# What a nanobody needs to hold 4-oxalocrotonate tautomerase: residue swaps, one trial at a time

The target is 4-oxalocrotonate tautomerase from *Marinomonas mediterranea*, and the binder is a nanobody.

Target sequence: MPLVRIYVDQTRSDAETASLSNTLQECLVSDFNVPRDDQFHIIHKLDRTQRTINTSYAMPKGKQRSNDWILIEITGGKPRLKEMKARFYKVAATKISVALNIDPADIMFVLSHNHIEDWSFSHGDIATLPKEA

Starting nanobody, numbered sequentially from its first residue: QVQLQESGGGLVQAGGSLRLSCAASGSIVGGNVVGWYRQAPGKQREFVAISYEGKTVYAGSVKGRFTISRDNAKNTVYLQMNSLEPEDTAVYYCNVLTPKDDYWGQGTQVTVSA

The two are predicted to dock like this:
């Protein structure tokens, strides 16, 4: 059910963005109990004129964002507990950092949610919860 | 419960080397994210090295000087620290991140004298 938008620097290769997408999906499966086939990820490769980011806002003292900055937006169909979200951010940032050889300081998440009725997967049909989901 | 214990810290002169070890009391090292972090006096904790699935990432300040490794059979994580500088002085923490838990050691002091 999560719709994911991933924003990376334009210099990222297709192999790197595929690795990022699959790594993130593994985390969604393991930490959010998302079904493995529920993968809807949109990759945006941005040049530097398509973004303006502050390098120090909400960062630990002495840490800065670089041109490797990555934004991951996730829209889910239901709310999740704060503790589940906190663990997910840490696990995903750490694994993506290793996968892309970047400082975890460059990885930013925004998680939002709506309700199942706000989704239509196909045919104009309102979404319903999976039977044993 | 599973615990992590660091060892190998101490006092060393600049240019020297140390090897840190982190022993897990249970089988949590294999297949999981492992890492080393450090905290210098008056500073926030920062990552030093992270390893997962045969890949590694290093903080820029230690790249080329430090090497993370692991021995899954011994449930042990290592940090080889070469060409130490006074700026490397900190408490070093071992971390293992599993699907369900985030394990931290108690820390080991590394002091590098000029």
């Amino acid at each position: 059910m999560p719709l994911v938008r991933i924003y990376v620097d334009q210099t990222r290769s297709d192999a790197e963005t595929a690795s990022l997408s699959n790594t993130l999906q593994e985390c969604l499966v393991s930490d959010f109990n998302v079904p493995r086939d529920d993968q809807f990820h949109i990759i945006h490769k941005l040049d530097r004129t398509q973004r303006t980011i502050n390098t120090s806002y909400a960062m630990p003292k002495g840490k800065q964002r670089s041109n490797d900055w990555i934004l991951i937006e996730i829209t889910g169909g239901k709310p999740r507990l704060k503790e589940m979200k906190a663990r997910f951010y840490k696990v995903a940032a750490t694994k993506i950092s290793v996968a892309l050889n970047i400082d975890p300081a460059d990885i930013m998440f925004v998680l939002s949610h709506n309700h199942i009725e706000d989704w239509s997967f196909s045919h104009g049909d309102i979404a319903t919860l999976p039977k044993e989901a | 419960q599973v615990q992590l214990q660091e060892s190998g810290g101490g006092l060393v002169q600049a240019g020297g080397s140390l090897r840190l070890s982190c022993a897990a009391s249970g089988s949590i090292v294999g297949g999981n994210v492992v890492g080393w972090y450090r905290q210098a006096p008056g500073k926030q904790r920062e990552f030093v090295a992270i390893s997962y699935e045969g890949k590694t990432v290093y903080a820029g300040s230690v790249k080329g000087r430090f090497t993370i490794s692991r021995d899954n059979a011994k449930n042990t994580v290592y940090l080889q620290m070469n060409s130490l500088e006074p700026e490397d002085t900190a408490v070093y923490y071992c971390n293992v991140l599993t699907p369900k838990d985030d394990y931290w050691g108690q820390g080991t002091q590394v002091t590098v004298s000029a």

Every structure here is a computed model, and every reported effect on binding comes from a computational interface score, not from an experiment.

1. What happens when V57, in the binder's CDR2, becomes alanine? The V57A variant is predicted to be deleterious, so the starting design stays the reference. The swap trims a branched, greasy side chain to a single methyl group, and a loss of hydrophobic surface may be the cause. That is only a guess, because neither the starting design nor the variant is placed on the target with any confidence. No contact at position 57 can be compared before and after.

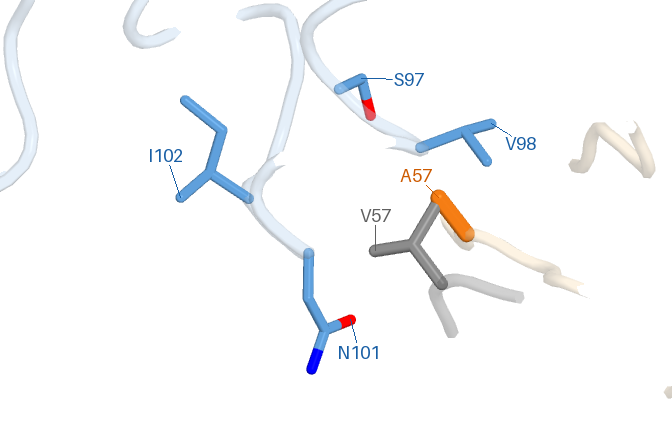
V57A in close-up, with the old side chain in gray, the new one in orange and target residues S97, V98, N101 and I102 in blue. Only one of the repeated predictions is pictured each time, with dashes for its possible hydrogen bonds; the text follows the consensus of the predictions, so the two can differ.

2. How does the binder respond when K100, in CDR3, is exchanged for tryptophan? K100W is disfavored by the calculation, and the starting design remains the reference. The swap removes a positive charge and adds a large aromatic ring, a drastic change of character. Either half of that change could matter. With no reliable placement for the lysine or the tryptophan, the models cannot say which one does, or what either residue touches.

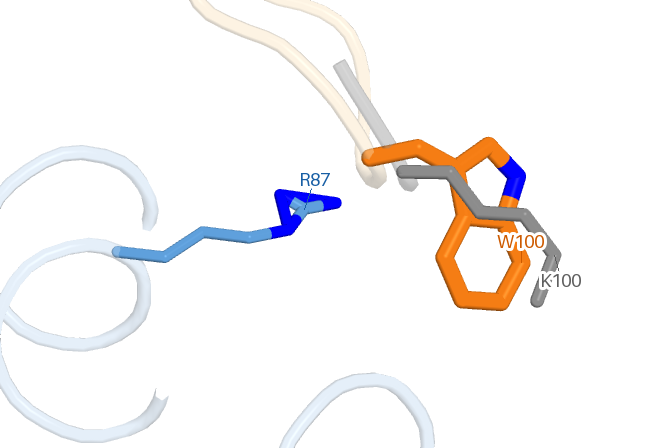
K100W in close-up, with target residue R87 drawn.

3. What does a negative charge do at N95, near the start of CDR3? N95E is a predicted gain, and it becomes the new reference. The starting design offers no dependable contact for N95, but in the variant E95 forms a salt bridge with the target's K90. Asparagine is polar but uncharged, so it could not make that pairing. The attraction between glutamate and a lysine on the target's helix is a plausible source of the improvement.

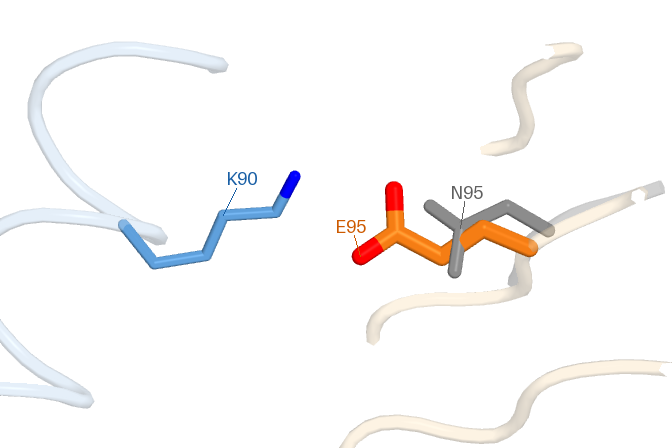
N95E in close-up, with target residue K90 drawn.

4. Now that E95 is in place, what does a slightly longer side chain do at position 57? V57L is predicted to be neutral, and the reference keeps its valine. V57 sits against V98, N101 and I102 of the target; L57 covers the same three and reaches S97 as well. Elsewhere, the binder's Y52 picks up a hydrogen bond to the target's K95, while the binder's L97 lets go of the target's T94. These gains and losses may roughly cancel.

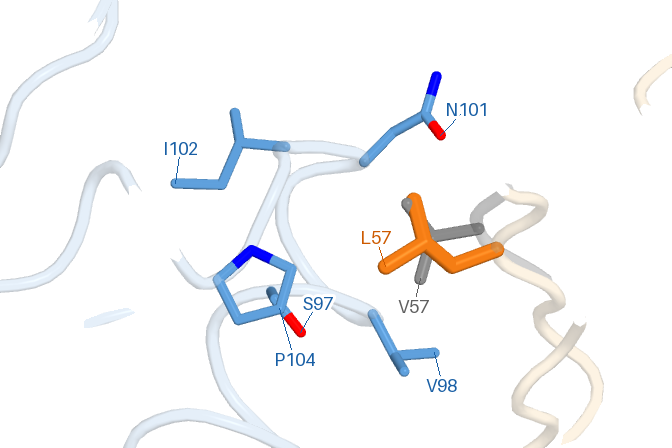
V57L in close-up, with target residues S97, V98, N101, I102 and P104 drawn.

5. And if position 57 loses its side chain altogether? V57G is expected to reduce affinity by a large margin, so V57 stays in the reference. The valine's contacts with the target's V98, N101 and I102 have no counterpart in the variant, whose placement is no longer reliable. Glycine has no side chain to offer a hydrophobic patch, and it also makes the loop more flexible. Either effect could contribute.

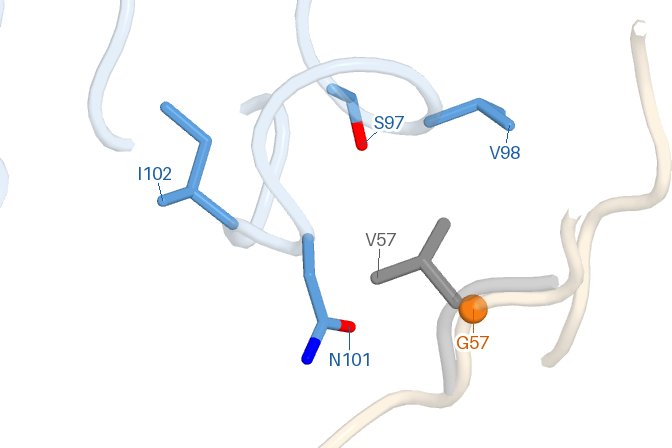
V57G laid onto the earlier design's pose, with target residues S97, V98, N101 and I102 drawn.

6. What does a tyrosine do in place of V33, in CDR1? V33Y is predicted to be strongly advantageous, and it becomes the new reference, alongside E95. The valine rests against the target's K95 alone, whereas Y33 lies against T94, K95 and V98. The binder's K55 also gains contact with V98, though Y52 gives up its contact with K95. A broad aromatic side chain can cover more of this helix surface than a small aliphatic one, which probably accounts for much of the effect.

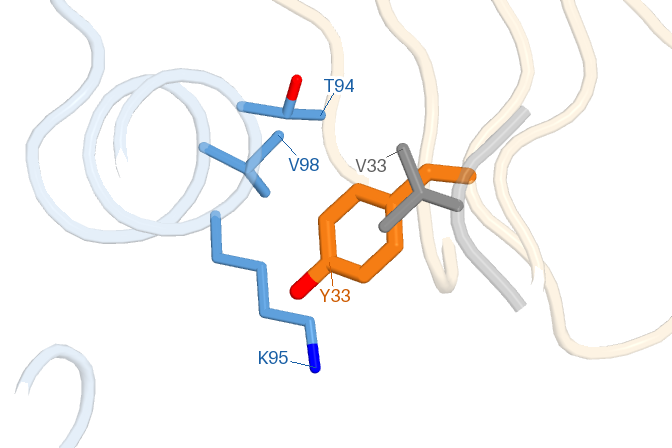
V33Y in close-up, with target residues T94, K95 and V98 drawn.

7. How does the design fare when D102, in CDR3, is replaced by leucine? D102L is predicted to be badly damaging, and the reference keeps the aspartate. D102 lies against the target's K90; L102 has only marginal contact with K90 and R87. Other contacts change too. The binder's Q44 loses P60, V57 loses V98, and the backbone of T98 loses its hydrogen bond to R87, while W104 gains contact with K90. Removing a negative charge beside positively charged target residues is a likely part of the problem.

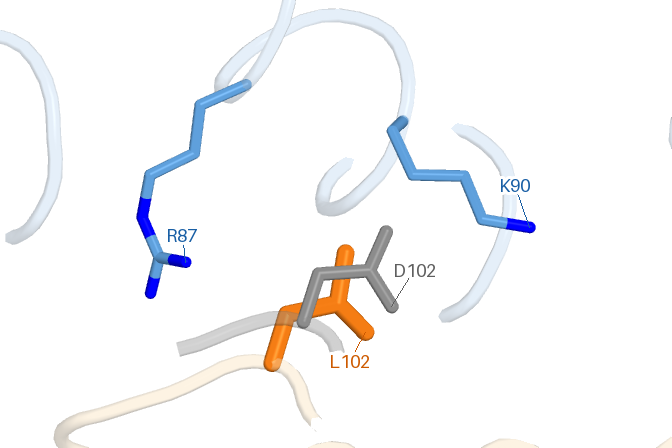
D102L in close-up, with target residues R87 and K90 drawn.

8. What if the tyrosine at position 33 gives way to arginine? Y33R is strongly disfavored by the calculation, so Y33 remains. The tyrosine's contacts with the target's T94, K95 and V98 are not replaced by anything dependable, since the variant lacks a trustworthy placement. Arginine is long enough to reach the surface, but it brings a positive charge to a site that already contains K95. Repulsion is a reasonable suspect.

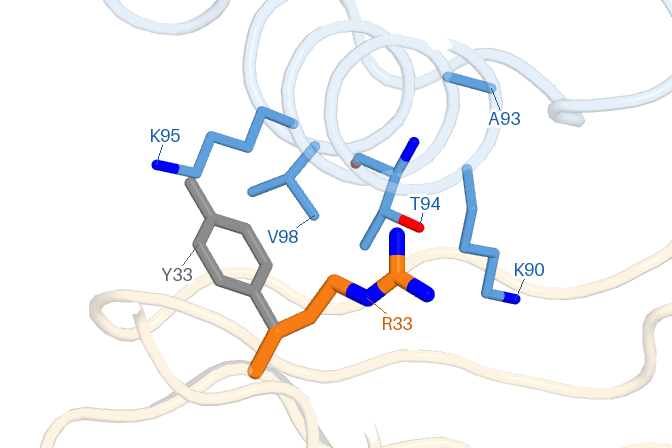
Y33R laid onto the earlier design's pose, with target residues K90, A93, T94, K95 and V98 drawn.

9. Does a larger hydrophobic residue suit position 97, in CDR3? L97F is predicted to be severely deleterious, and the reference retains L97. The leucine nestles against the target's V91 and T94, but the model of the variant gives no reliable contacts for F97. Both side chains are hydrophobic, so greasiness alone cannot explain the difference. The phenylalanine ring may be too bulky or too rigid for the space the leucine occupies.

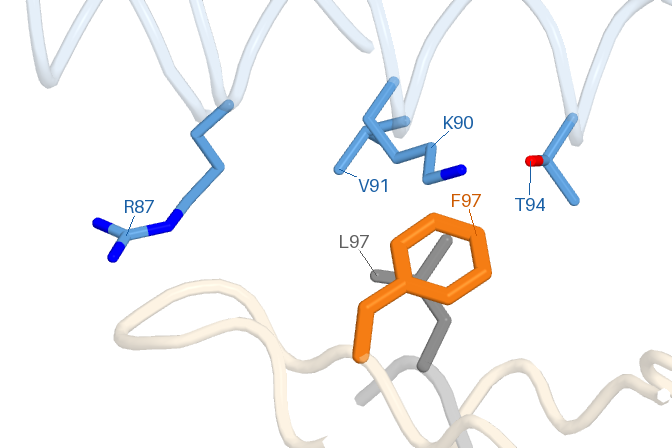
L97F in close-up, with target residues R87, K90, V91 and T94 drawn.

10. How do L97F and D102L behave when made together? The double variant is a large predicted loss, and the reference is unchanged. Neither F97 nor L102 has a dependable contact, whereas in the reference L97 meets V91 and T94 of the target and D102 meets K90. Each swap is also strongly unfavorable alone, so the pair shows no sign that one compensates for the other. The likely reasons are the same: a poorly fitting ring and a missing negative charge.

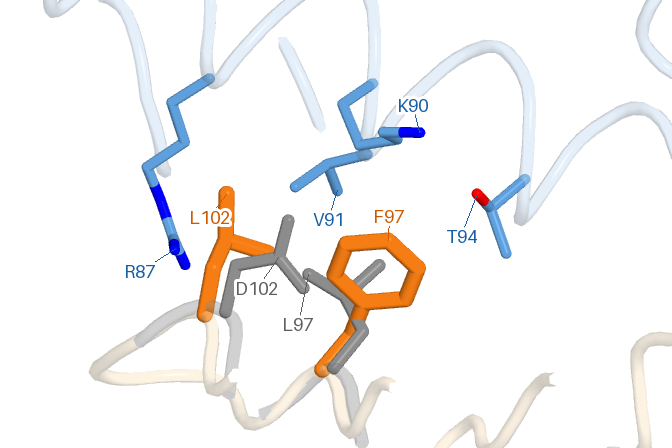
L97F and D102L in close-up, with target residues R87, K90, V91 and T94 drawn.

11. What follows from changing two CDR1 residues at once, V29 to serine and Y33 to valine? The V29S, Y33V variant is expected to reduce affinity greatly, so both original residues stay. Position 29 has no lasting contact with the target before or after. V33 keeps the target's T94 and K95 but loses V98, while the binder's Y52 gains K95. The smaller side chain at position 33 may be the main cost, but this pair cannot separate the two effects.

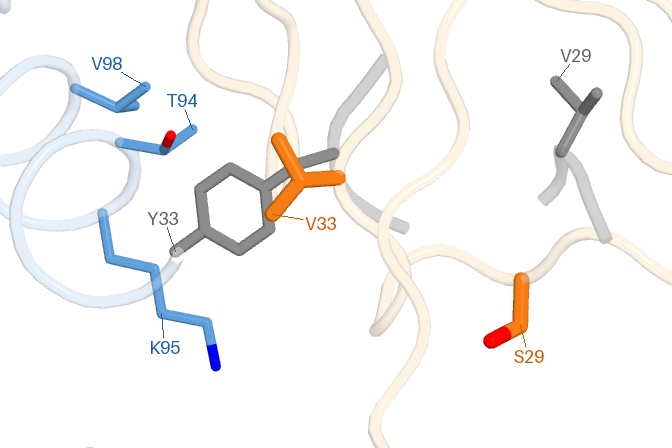
V29S and Y33V in close-up, with target residues T94, K95 and V98 drawn.

12. Is isoleucine, bulkier than valine but not aromatic, an adequate stand-in for Y33? Y33I is predicted to be strongly deleterious, and the tyrosine is kept. I33 still touches the target's T94 and K95 but not V98. The binder's L97 also loses T94, and a new contact between Y52 and K95 does not make up the difference. The shortfall suggests that the tyrosine's larger, aromatic side chain matters here, beyond simply being hydrophobic.

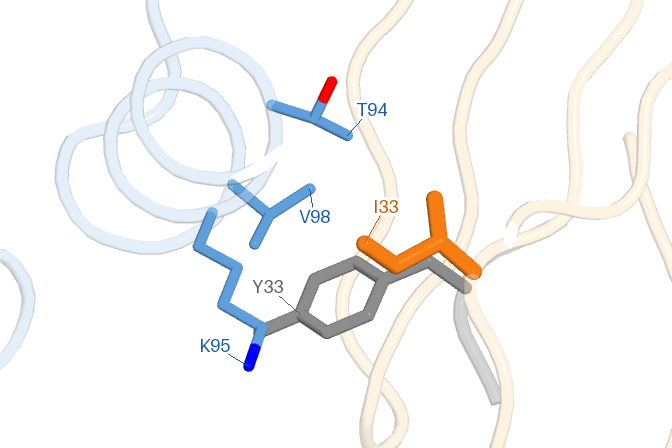
Y33I in close-up, with target residues T94, K95 and V98 drawn.

13. What about lysine at the same position? Y33K is a large predicted loss, leaving the reference as it was. The contacts Y33 makes with the target's T94, K95 and V98 have no reliable equivalent in the variant. Lysine is flexible and positively charged, and the target presents a lysine of its own, K95, at this spot. Like charges facing each other could explain the result, as could the loss of the aromatic ring.

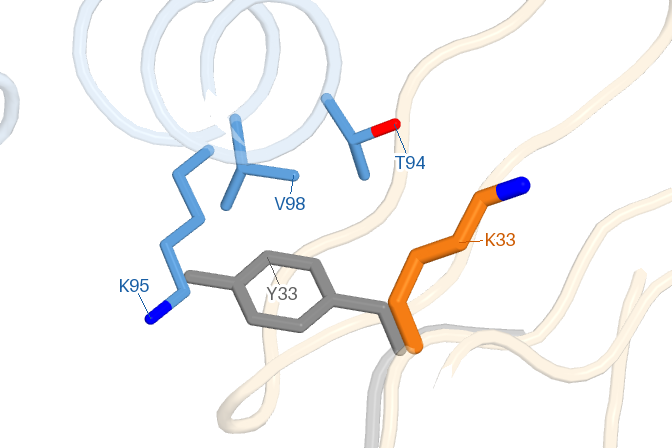
Y33K in close-up, with target residues T94, K95 and V98 drawn.

14. How does CDR3 take a joint change of P99 to phenylalanine and D101 to glycine? The P99F, D101G variant is disfavored by the calculation, and the reference keeps both original residues. The listed contacts do not explain it. The backbone at position 99 makes its hydrogen bond to the target's R87 either way, and position 101 has only a glancing contact with R87 before and after. One possibility is altered loop flexibility, since proline is rigid and glycine is not, but the two swaps cannot be told apart.

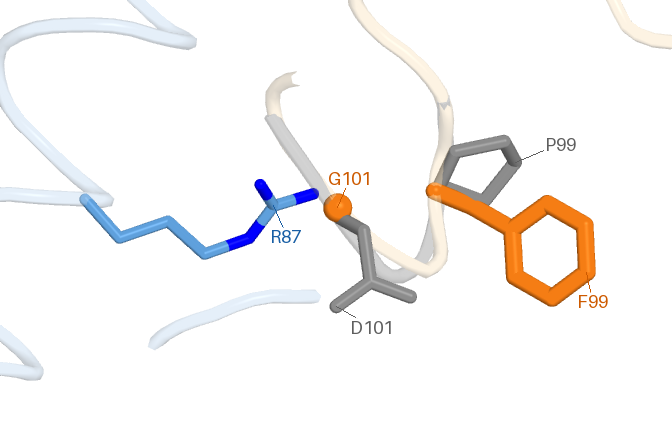
P99F and D101G in close-up, with target residue R87 drawn.

15. What do two CDR2 changes, I50 to leucine and Y52 to histidine, do in combination? The I50L, Y52H variant is predicted to be beneficial, and it becomes the new reference. Its contacts look the same as before: position 50 rests on the target's T94 and V98, and position 52 on V98. The source of the gain is therefore not visible in the contacts. Nor can it be assigned to one swap, because neither was tried alone.

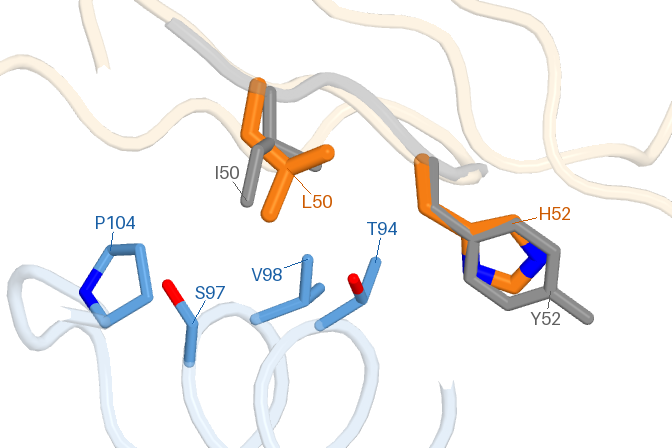
I50L and Y52H in close-up, with target residues T94, S97, V98 and P104 drawn.

16. Does it matter whether position 56, in CDR2, holds threonine or valine? T56V is predicted to be tolerated, with no meaningful change, and the reference keeps T56. Both residues graze the target's N101 and do little more. The swap trades a hydroxyl group for a methyl at nearly constant size, and at the fringe of the interface that exchange probably has little to act on.

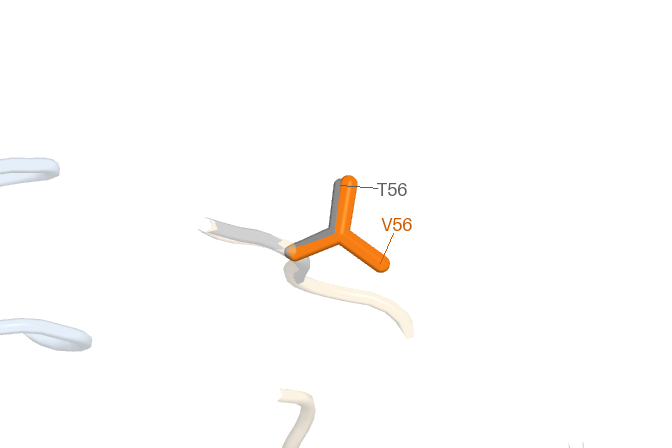
T56V in close-up, with no target residue near enough to be drawn.

17. What does a large aromatic residue do at position 57? V57Y is predicted to be highly damaging, so the reference keeps V57. The valine's contacts with the target's V98, N101 and I102 are not replaced by any that can be trusted. Tyrosine is much larger than valine and carries a polar hydroxyl, so a side chain too big for the space is a sensible inference.

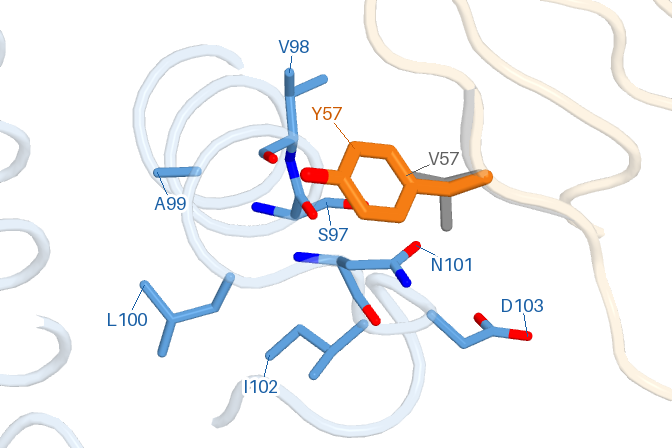
V57Y laid onto the earlier design's pose, with target residues S97, V98, A99, L100, N101, I102 and D103 drawn.

The best design overall is the reference from trial 15, which carries N95E, V33Y, I50L and Y52H. It is predicted to bind far better than the starting nanobody, and its modelled interface is a confident one.

Final nanobody sequence: QVQLQESGGGLVQAGGSLRLSCAASGSIVGGNYVGWYRQAPGKQREFVALSHEGKTVYAGSVKGRFTISRDNAKNTVYLQMNSLEPEDTAVYYCEVLTPKDDYWGQGTQVTVSA

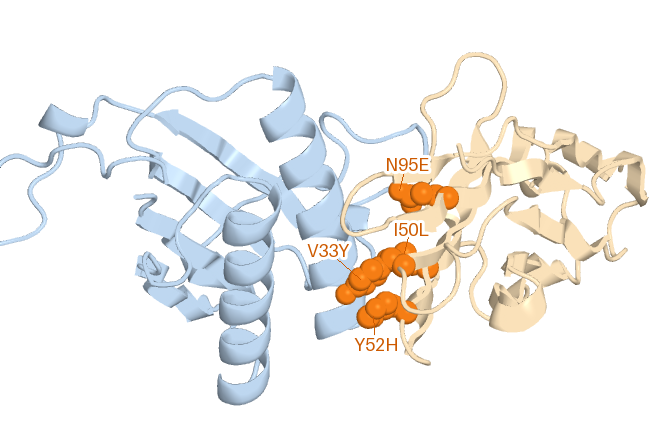
The whole final complex, with the target in pale blue, the binder in pale orange and the side chains that differ from the start shown as orange spheres.

What does this target want from a binder? The predictions favor a mostly hydrophobic surface set against the helix that carries V91, T94, K95 and V98, with negative charge placed near K90.

Position 33 has the clearest preference. Tyrosine is favored there, the smaller aliphatic residues fall well short, and arginine and lysine are best avoided beside K95. Position 57 calls for a medium-sized aliphatic side chain: valine and leucine score alike, while glycine and tyrosine are both heavily penalized. Alanine also did worse, though that was tested in the starting design. At position 97, leucine is favored over phenylalanine against V91 and T94.

For charge, glutamate at position 95 pairs with K90, and aspartate at position 102 is much preferred to leucine. Leucine at 50 and histidine at 52 are favored as a pair, with their separate contributions unknown. P99 and D101 are safer left together, for reasons the contacts do not show, while position 56 appears to matter little.

Several framework residues also take part in the final model: Y37 hydrogen-bonds to the target's K90, Q44 rests on P60, and F47 covers D103 and P104. None of these was varied, so their importance remains an open question.